How do you grip a surface that mixes greasy side chains with charges that would be quite comfortable in water? That is the problem posed by our target, a DUF86 domain-containing protein from Oceanospirillales. Its site combines helices bearing both kinds of residue with a loop rich in aromatics and aspartates. Every structure and outcome here is computed, and nothing is measured experimentally.

Here is the target: MTDVELAIIDQFIVRFSKLQDAMGAKLFPNVLALTQEHGDLPTFIDKVNKLEKIGAIESASAWLRLREMRNQFAHDYPDDPEIQAGLLNKAYGMADDLLDCLSHIKVFSEPYRAM

And here is our starting binder, a nanobody: EVQLVESGGGVVQPGGSLRLSCAASGSISSFNILAWYRQAPGKQRELVALIGSGDITYSADSVKGRFTISRVNAKDTVYLQMNSLRPEDTALYYCYMWRRRGGSQYKYWGQGTLVTVSS

Modelled complex:
Amino acid sequence: MTDVELAIIDQFIVRFSKLQDAMGAKLFPNVLALTQEHGDLPTFIDKVNKLEKIGAIESASAWLRLREMRNQFAHDYPDDPEIQAGLLNKAYGMADDLLDCLSHIKVFSEPYRAM
Amino acid sequence: EVQLVESGGGVVQPGGSLRLSCAASGSISSFNILAWYRQAPGKQRELVALIGSGDITYSADSVKGRFTISRVNAKDTVYLQMNSLRPEDTALYYCYMWRRRGGSQYKYWGQGTLVTVSS
């Protein structure tokens, strides 16, 4: 894998983490407040499960799995081009999944913004 | 030093299934990348599937949806579940494990187990 490809993976981890953290810290609470569902959700997992239940996200377990995967993606892979290419392809799939989740929330939220 | 021993290869008809096992002589929880490679006669060795930290997995396009890598750390064993086997899956299958320790990379290969898919 070239130095450029390794830099892309490093930038992916930073950008993916920033987006996912912003979704969790800002977007998710705002959607719960917009839908009047923000009370009595003491843990982050409770909030994500509630978002699934009201239809704001398709799968709480999938979103939480993406967070676990990103945390373990950051380090220590071999100088083997096939392994590095496979991990890069996985990273692109994870990014697509996260952006799909964001798009789903935007569609879900549109009726509430019109009110 | 860690030794890897594959098993579970054999002859199977197209559409059949096999489960490959790779037993390690030491703890597999210390490895960052666990993988299966294969080498068909006259071809270069190619990555089939990998499992990383947090059980992140990837499978090559040629086997996606058909092969599943997994591990059981308590048994120090990595598995490859091979379903819907095709003649082009015929190859010598190798277990691979990789870790970094003290700035050095350590790669371990098994001896291989033969999978033959033919009628």

We number each chain sequentially, without an antibody scheme. The binder's CDR2 lies against target M69, Q72, F73 and K90, while CDR3 meets the target loop from D76 to D79. Each variant adds one mutation to the best design so far, the incumbent.

## Tryptophan at 96

Y to W at position 96 in the binder is expected to lower affinity for the target. This CDR3 tyrosine rests against target I83. With tryptophan, no reliable bound arrangement emerges, so we can only suspect that the larger ring fits poorly. We keep tyrosine.

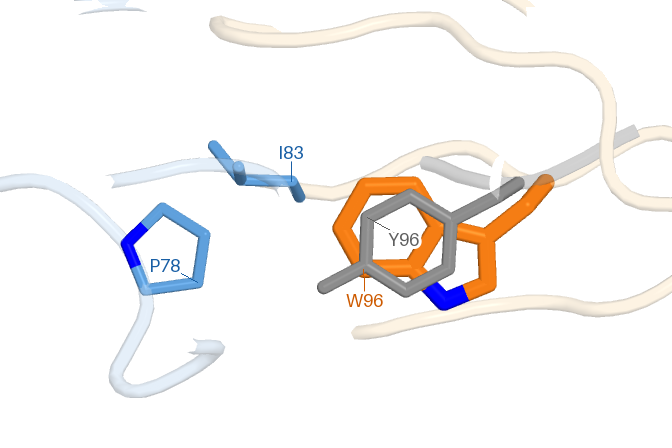
Y to W at position 96 near target P78 and I83, with the old side chain gray, the new one orange and target residues blue. Each close-up shows one of several predicted models, with close polar atoms joined by dashes; a bond that most other predictions lack is treated as absent in the text.

## Threonine at 32

Once N to T at position 32 is in the sequence, predicted affinity is higher. Asparagine, in CDR1, only grazes target D76, whereas threonine settles against target H75. Farther off, target D79 gains a salt bridge from binder K107 and a hydrogen bond to its backbone from binder Q105, so the benefit may be partly indirect. This becomes the incumbent.

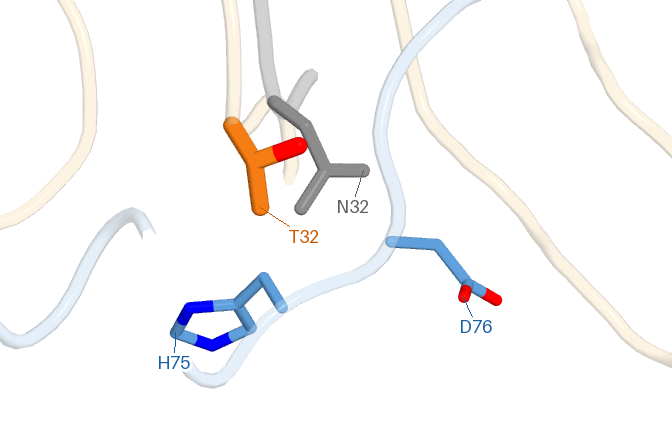
N to T at position 32, beside target H75 and D76.

## Tyrosine at 98

For W to Y at position 98, in CDR3, the prediction reads affinity-reducing. Both rings lie against target D76, Y77 and P78, but their neighbours shift. Although some new contacts form, binder R100 loses its salt bridge and packing with D76, and binder I33 leaves P78. Perhaps the broader ring supports the surrounding interface better. Tryptophan stays.

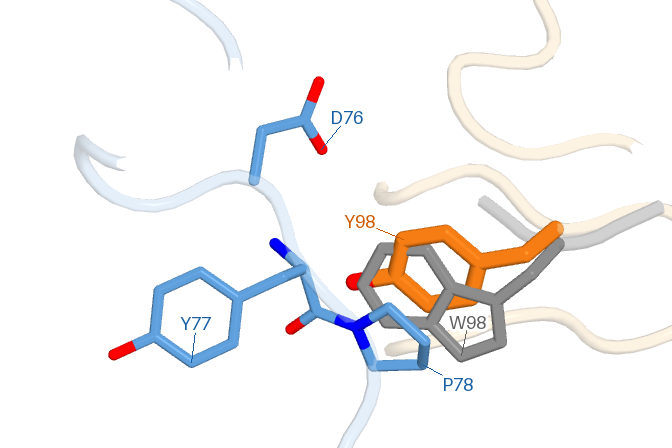
W to Y at position 98, with target D76, Y77 and P78.

## Histidine at 96

Y to H at position 96 is expected to lower affinity sharply. In the incumbent, tyrosine touches target D80 and I83 and hydrogen-bonds to D80. The histidine variant cannot be placed with confidence. Since tryptophan also does worse, tyrosine's particular reach and hydroxyl may matter, and we retain it.

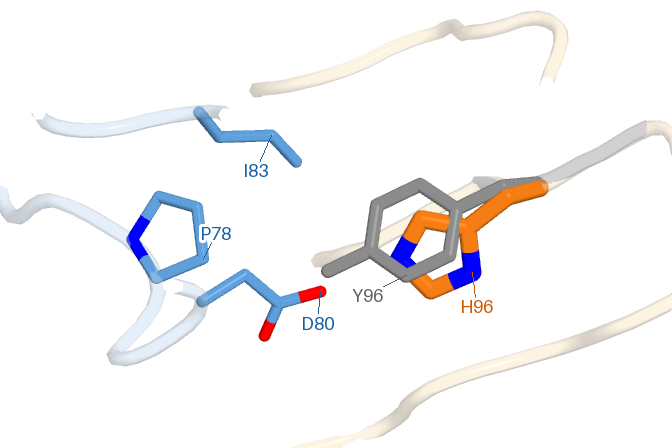
Y to H at position 96, laid onto the incumbent's pose near target P78, D80 and I83.

## Threonine at 53

With S to T at position 53, computed affinity is about unchanged. This CDR2 serine touches target Q72 and hydrogen-bonds to it through its own backbone. Threonine adds bonds to Q72 and shifts its packing to target H75, while binder Q105 loses its bond to target D79's backbone. The changes may cancel, and serine stays.

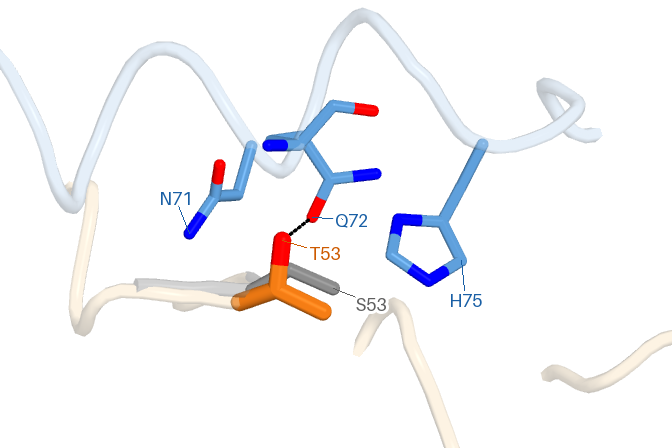
S to T at position 53, near target N71, Q72 and H75.

## Arginine at 98

W to R at position 98 is modelled as strongly affinity-reducing. You might expect a positive charge to suit this acidic loop, but we give up the ring covering target D76, Y77 and P78, and get no trustworthy pose. Charge apparently cannot replace that flat surface. The incumbent stands.

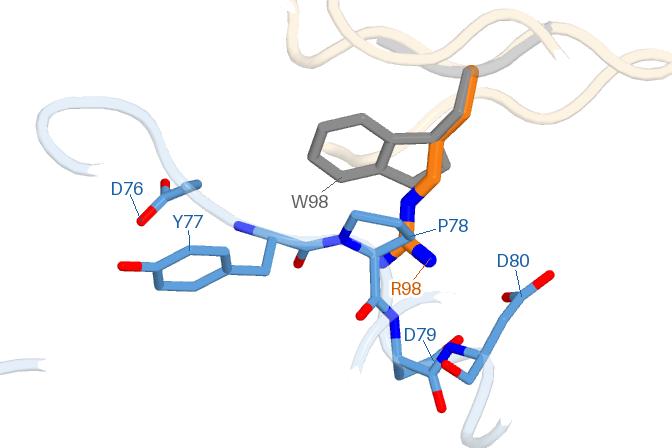
W to R at position 98, laid onto the incumbent's pose beside target D76 through D80.

## Tyrosine at 52

G to Y at position 52 is expected to raise affinity. Glycine, in CDR2, hardly reaches target Q72. Tyrosine nestles against target F73, Y77 and L87, and hydrogen-bonds to the target backbone at A74, H75 and D76. Notice how that suits a mixed surface: a ring for the nonpolar side chains and a hydroxyl for the polar backbone. Binder S53 and R100 also gain bonds to the target backbone. We carry this mutation forward.

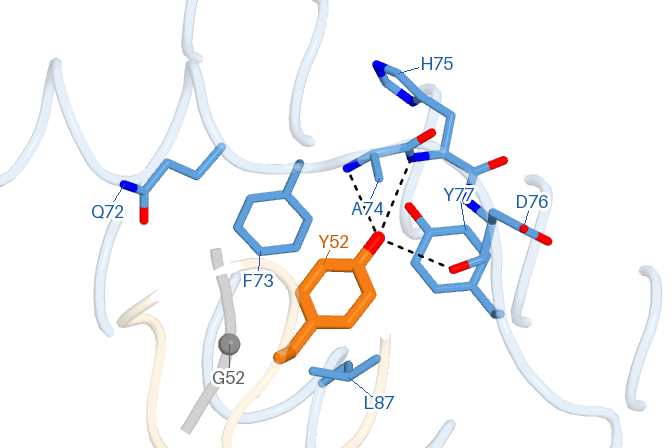
G to Y at position 52, with target Q72 through Y77 and L87.

## Isoleucine at 52

Once we make Y to I at position 52, predicted affinity is far lower. Isoleucine still touches target Y77 and L87, but loses F73 and the backbone hydrogen bonds. Binder R100 and Q105 lose bonds too. Hydrophobicity alone seems insufficient here, so tyrosine remains.

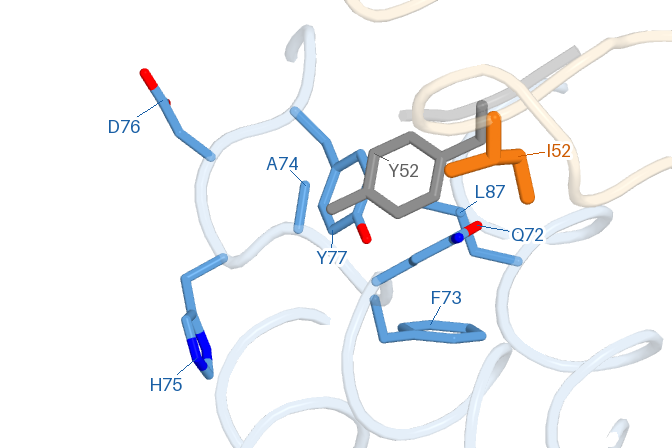
Y to I at position 52, with target Q72 through Y77 and L87.

## Phenylalanine at 98

The prediction for W to F at position 98 is affinity-reducing. Phenylalanine keeps target Y77 and P78 but lets go of D76, which also loses contacts with binder Y52 and R100 while gaining some with T32. Both smaller aromatics fall short, suggesting that tryptophan's breadth matters. We keep it.

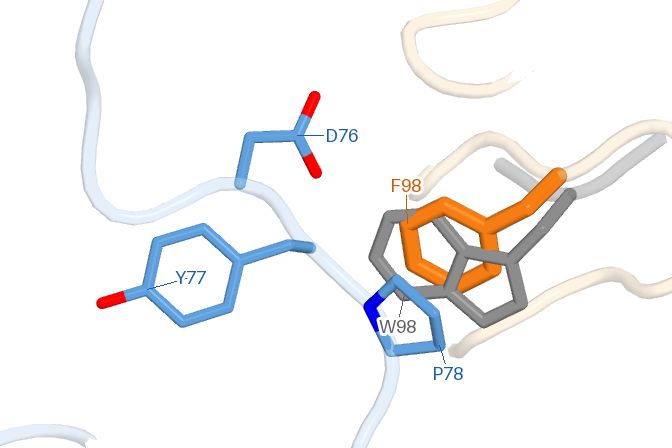
W to F at position 98, beside target D76, Y77 and P78.

## Arginine at 54

G to R at position 54 is expected to strengthen binding. In the incumbent, this CDR2 glycine merely brushes target Q72. Arginine lies against Q72, hydrogen-bonds to it through its own backbone, and forms a salt bridge with target E68. This comparison cannot tell us which contact matters, but we have a new incumbent.

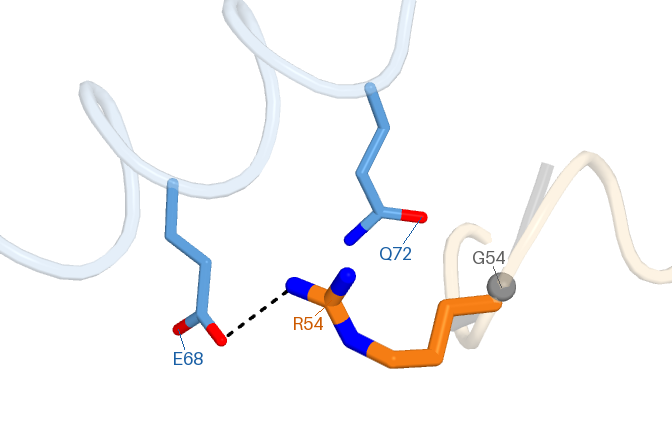
G to R at position 54, with target E68 and Q72.

## Serine at 105

After Q to S at position 105, modelled affinity is much the same. This CDR3 glutamine bonds to the backbone of target D79, while the shorter serine makes no lasting contact. That bond seems to contribute little, perhaps because water can replace it. The incumbent keeps glutamine.

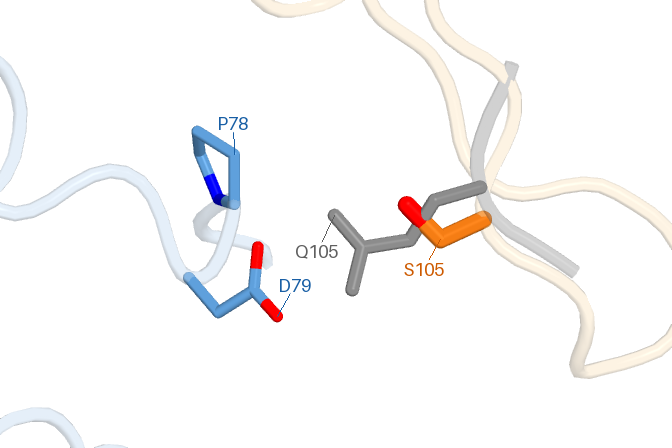
Q to S at position 105, near target P78 and D79.

## Lysine at 54

R to K at position 54 is predicted to be roughly affinity-neutral. Lysine keeps the backbone bond to target Q72, but loses both the packing there and the salt bridge with target E68. So we should hesitate to credit that bridge for arginine's gain. The shared backbone bond, or replacing a flexible glycine, may matter more. Arginine stays.

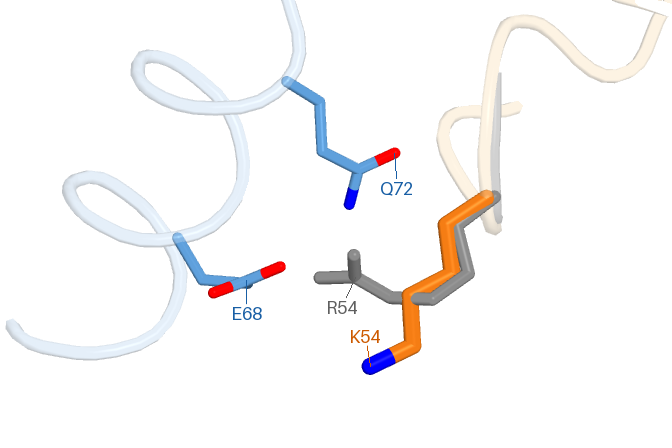
R to K at position 54, beside target E68 and Q72.

## Tyrosine at 56

I to Y at position 56 is expected to weaken binding greatly. This CDR2 isoleucine sits among target M69, Q72, F73 and K90. Tyrosine may be too bulky for that space, though without a dependable pose this remains a guess. We retain isoleucine.

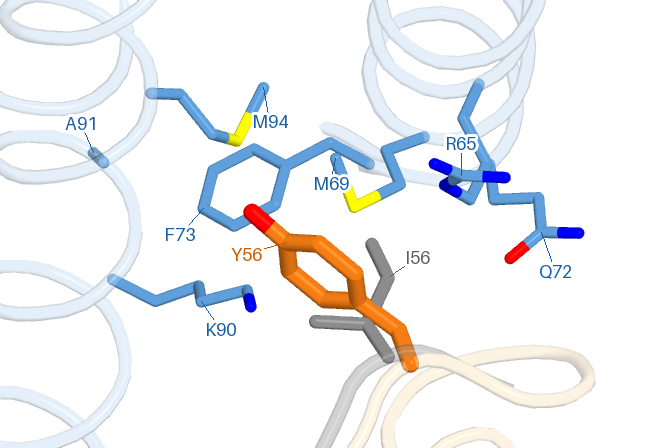
I to Y at position 56, among target residues including M69, Q72, F73 and K90.

## Leucine at 53

With S to L at position 53 in place, predicted affinity is lower. Leucine still touches target Q72 but loses serine's hydrogen bond to it. Even relieving the close approach of binder D55 to target E68, both negative, does not compensate. Given that threonine is tolerated, a small hydroxyl side chain seems preferred. Serine remains.

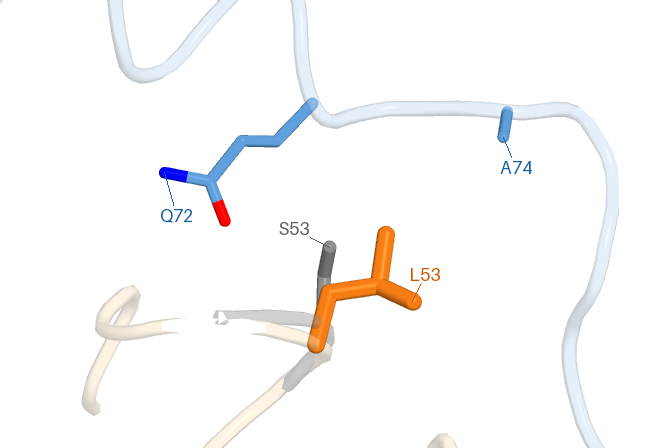
S to L at position 53, near target Q72 and A74.

## Lysine at 55

D to K at position 55 is computed to be strongly affinity-reducing. This CDR2 aspartate sits near negative target E68, but also forms a salt bridge with target R65 and hydrogen-bonds to R65 and Q72. Lysine pairs with E68 and keeps only its backbone bond to Q72, while binder R54 loses its E68 bridge and Q72 packing. Removing one repulsion appears to cost a whole network, so aspartate stays.

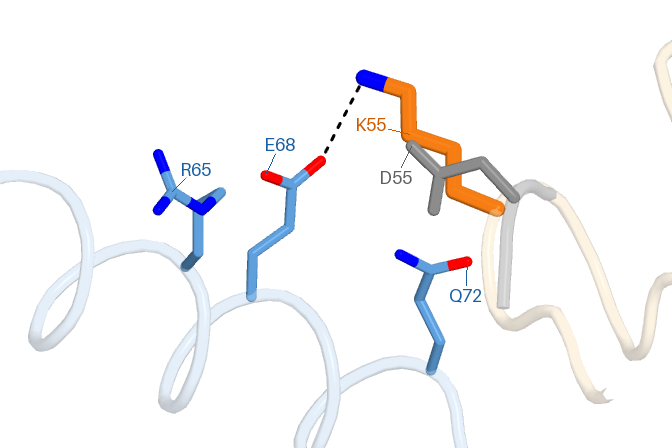
D to K at position 55, with target R65, E68 and Q72.

## Leucine at 33

I to L at position 33 is expected to leave affinity essentially intact. Either CDR1 side chain rests on target P78 and I83, suggesting that similar nonpolar bulk suffices. Extra packing by binder R100 and Q105 brings no clear benefit, and we keep isoleucine.

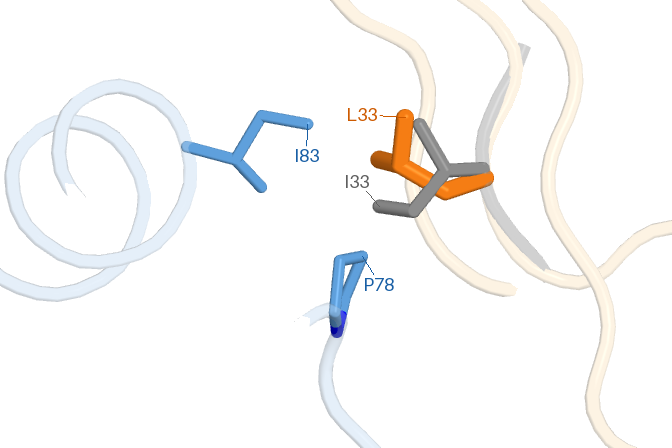
I to L at position 33, beside target P78 and I83.

## What this target wants

The best design combines N to T at position 32, G to Y at position 52 and G to R at position 54. Its interface is confidently modelled, and it is predicted to bind far better than the start.

Here is its sequence: EVQLVESGGGVVQPGGSLRLSCAASGSISSFTILAWYRQAPGKQRELVALIYSRDITYSADSVKGRFTISRVNAKDTVYLQMNSLRPEDTALYYCYMWRRRGGSQYKYWGQGTLVTVSS

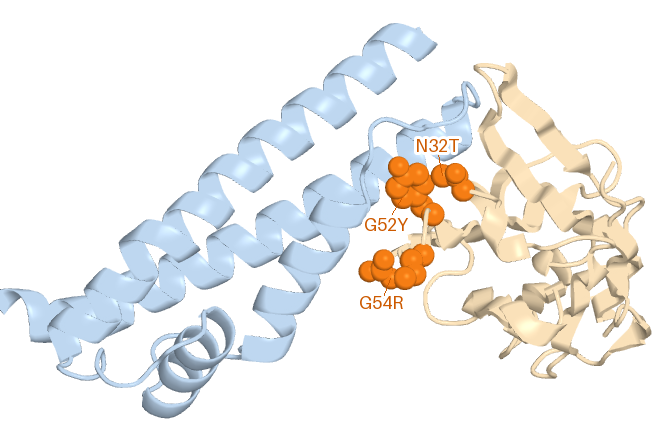
The whole final complex, with the target pale blue, the binder pale orange and side chains that differ from the start as orange spheres.

So what do the predictions favor? They favor particular aromatics on the binder: Y52 to combine packing with bonds to the target backbone, W98 across target D76 to P78, and Y96 against target I83. In CDR2, they also favor serine or threonine at 53, arginine or lysine at 54, aspartate at 55 facing target R65, and the compact, nonpolar isoleucine at 56. In CDR1, they prefer threonine at 32 and accept isoleucine or leucine at 33, while position 105 in CDR3 can give up its contact.

They disfavor the replacements tried for those aromatics, a greasy leucine at 53, a large ring at 56, and charge reversal at 55. Before you remove an awkward-looking contact on this surface, look at everything else that residue is predicted to hold.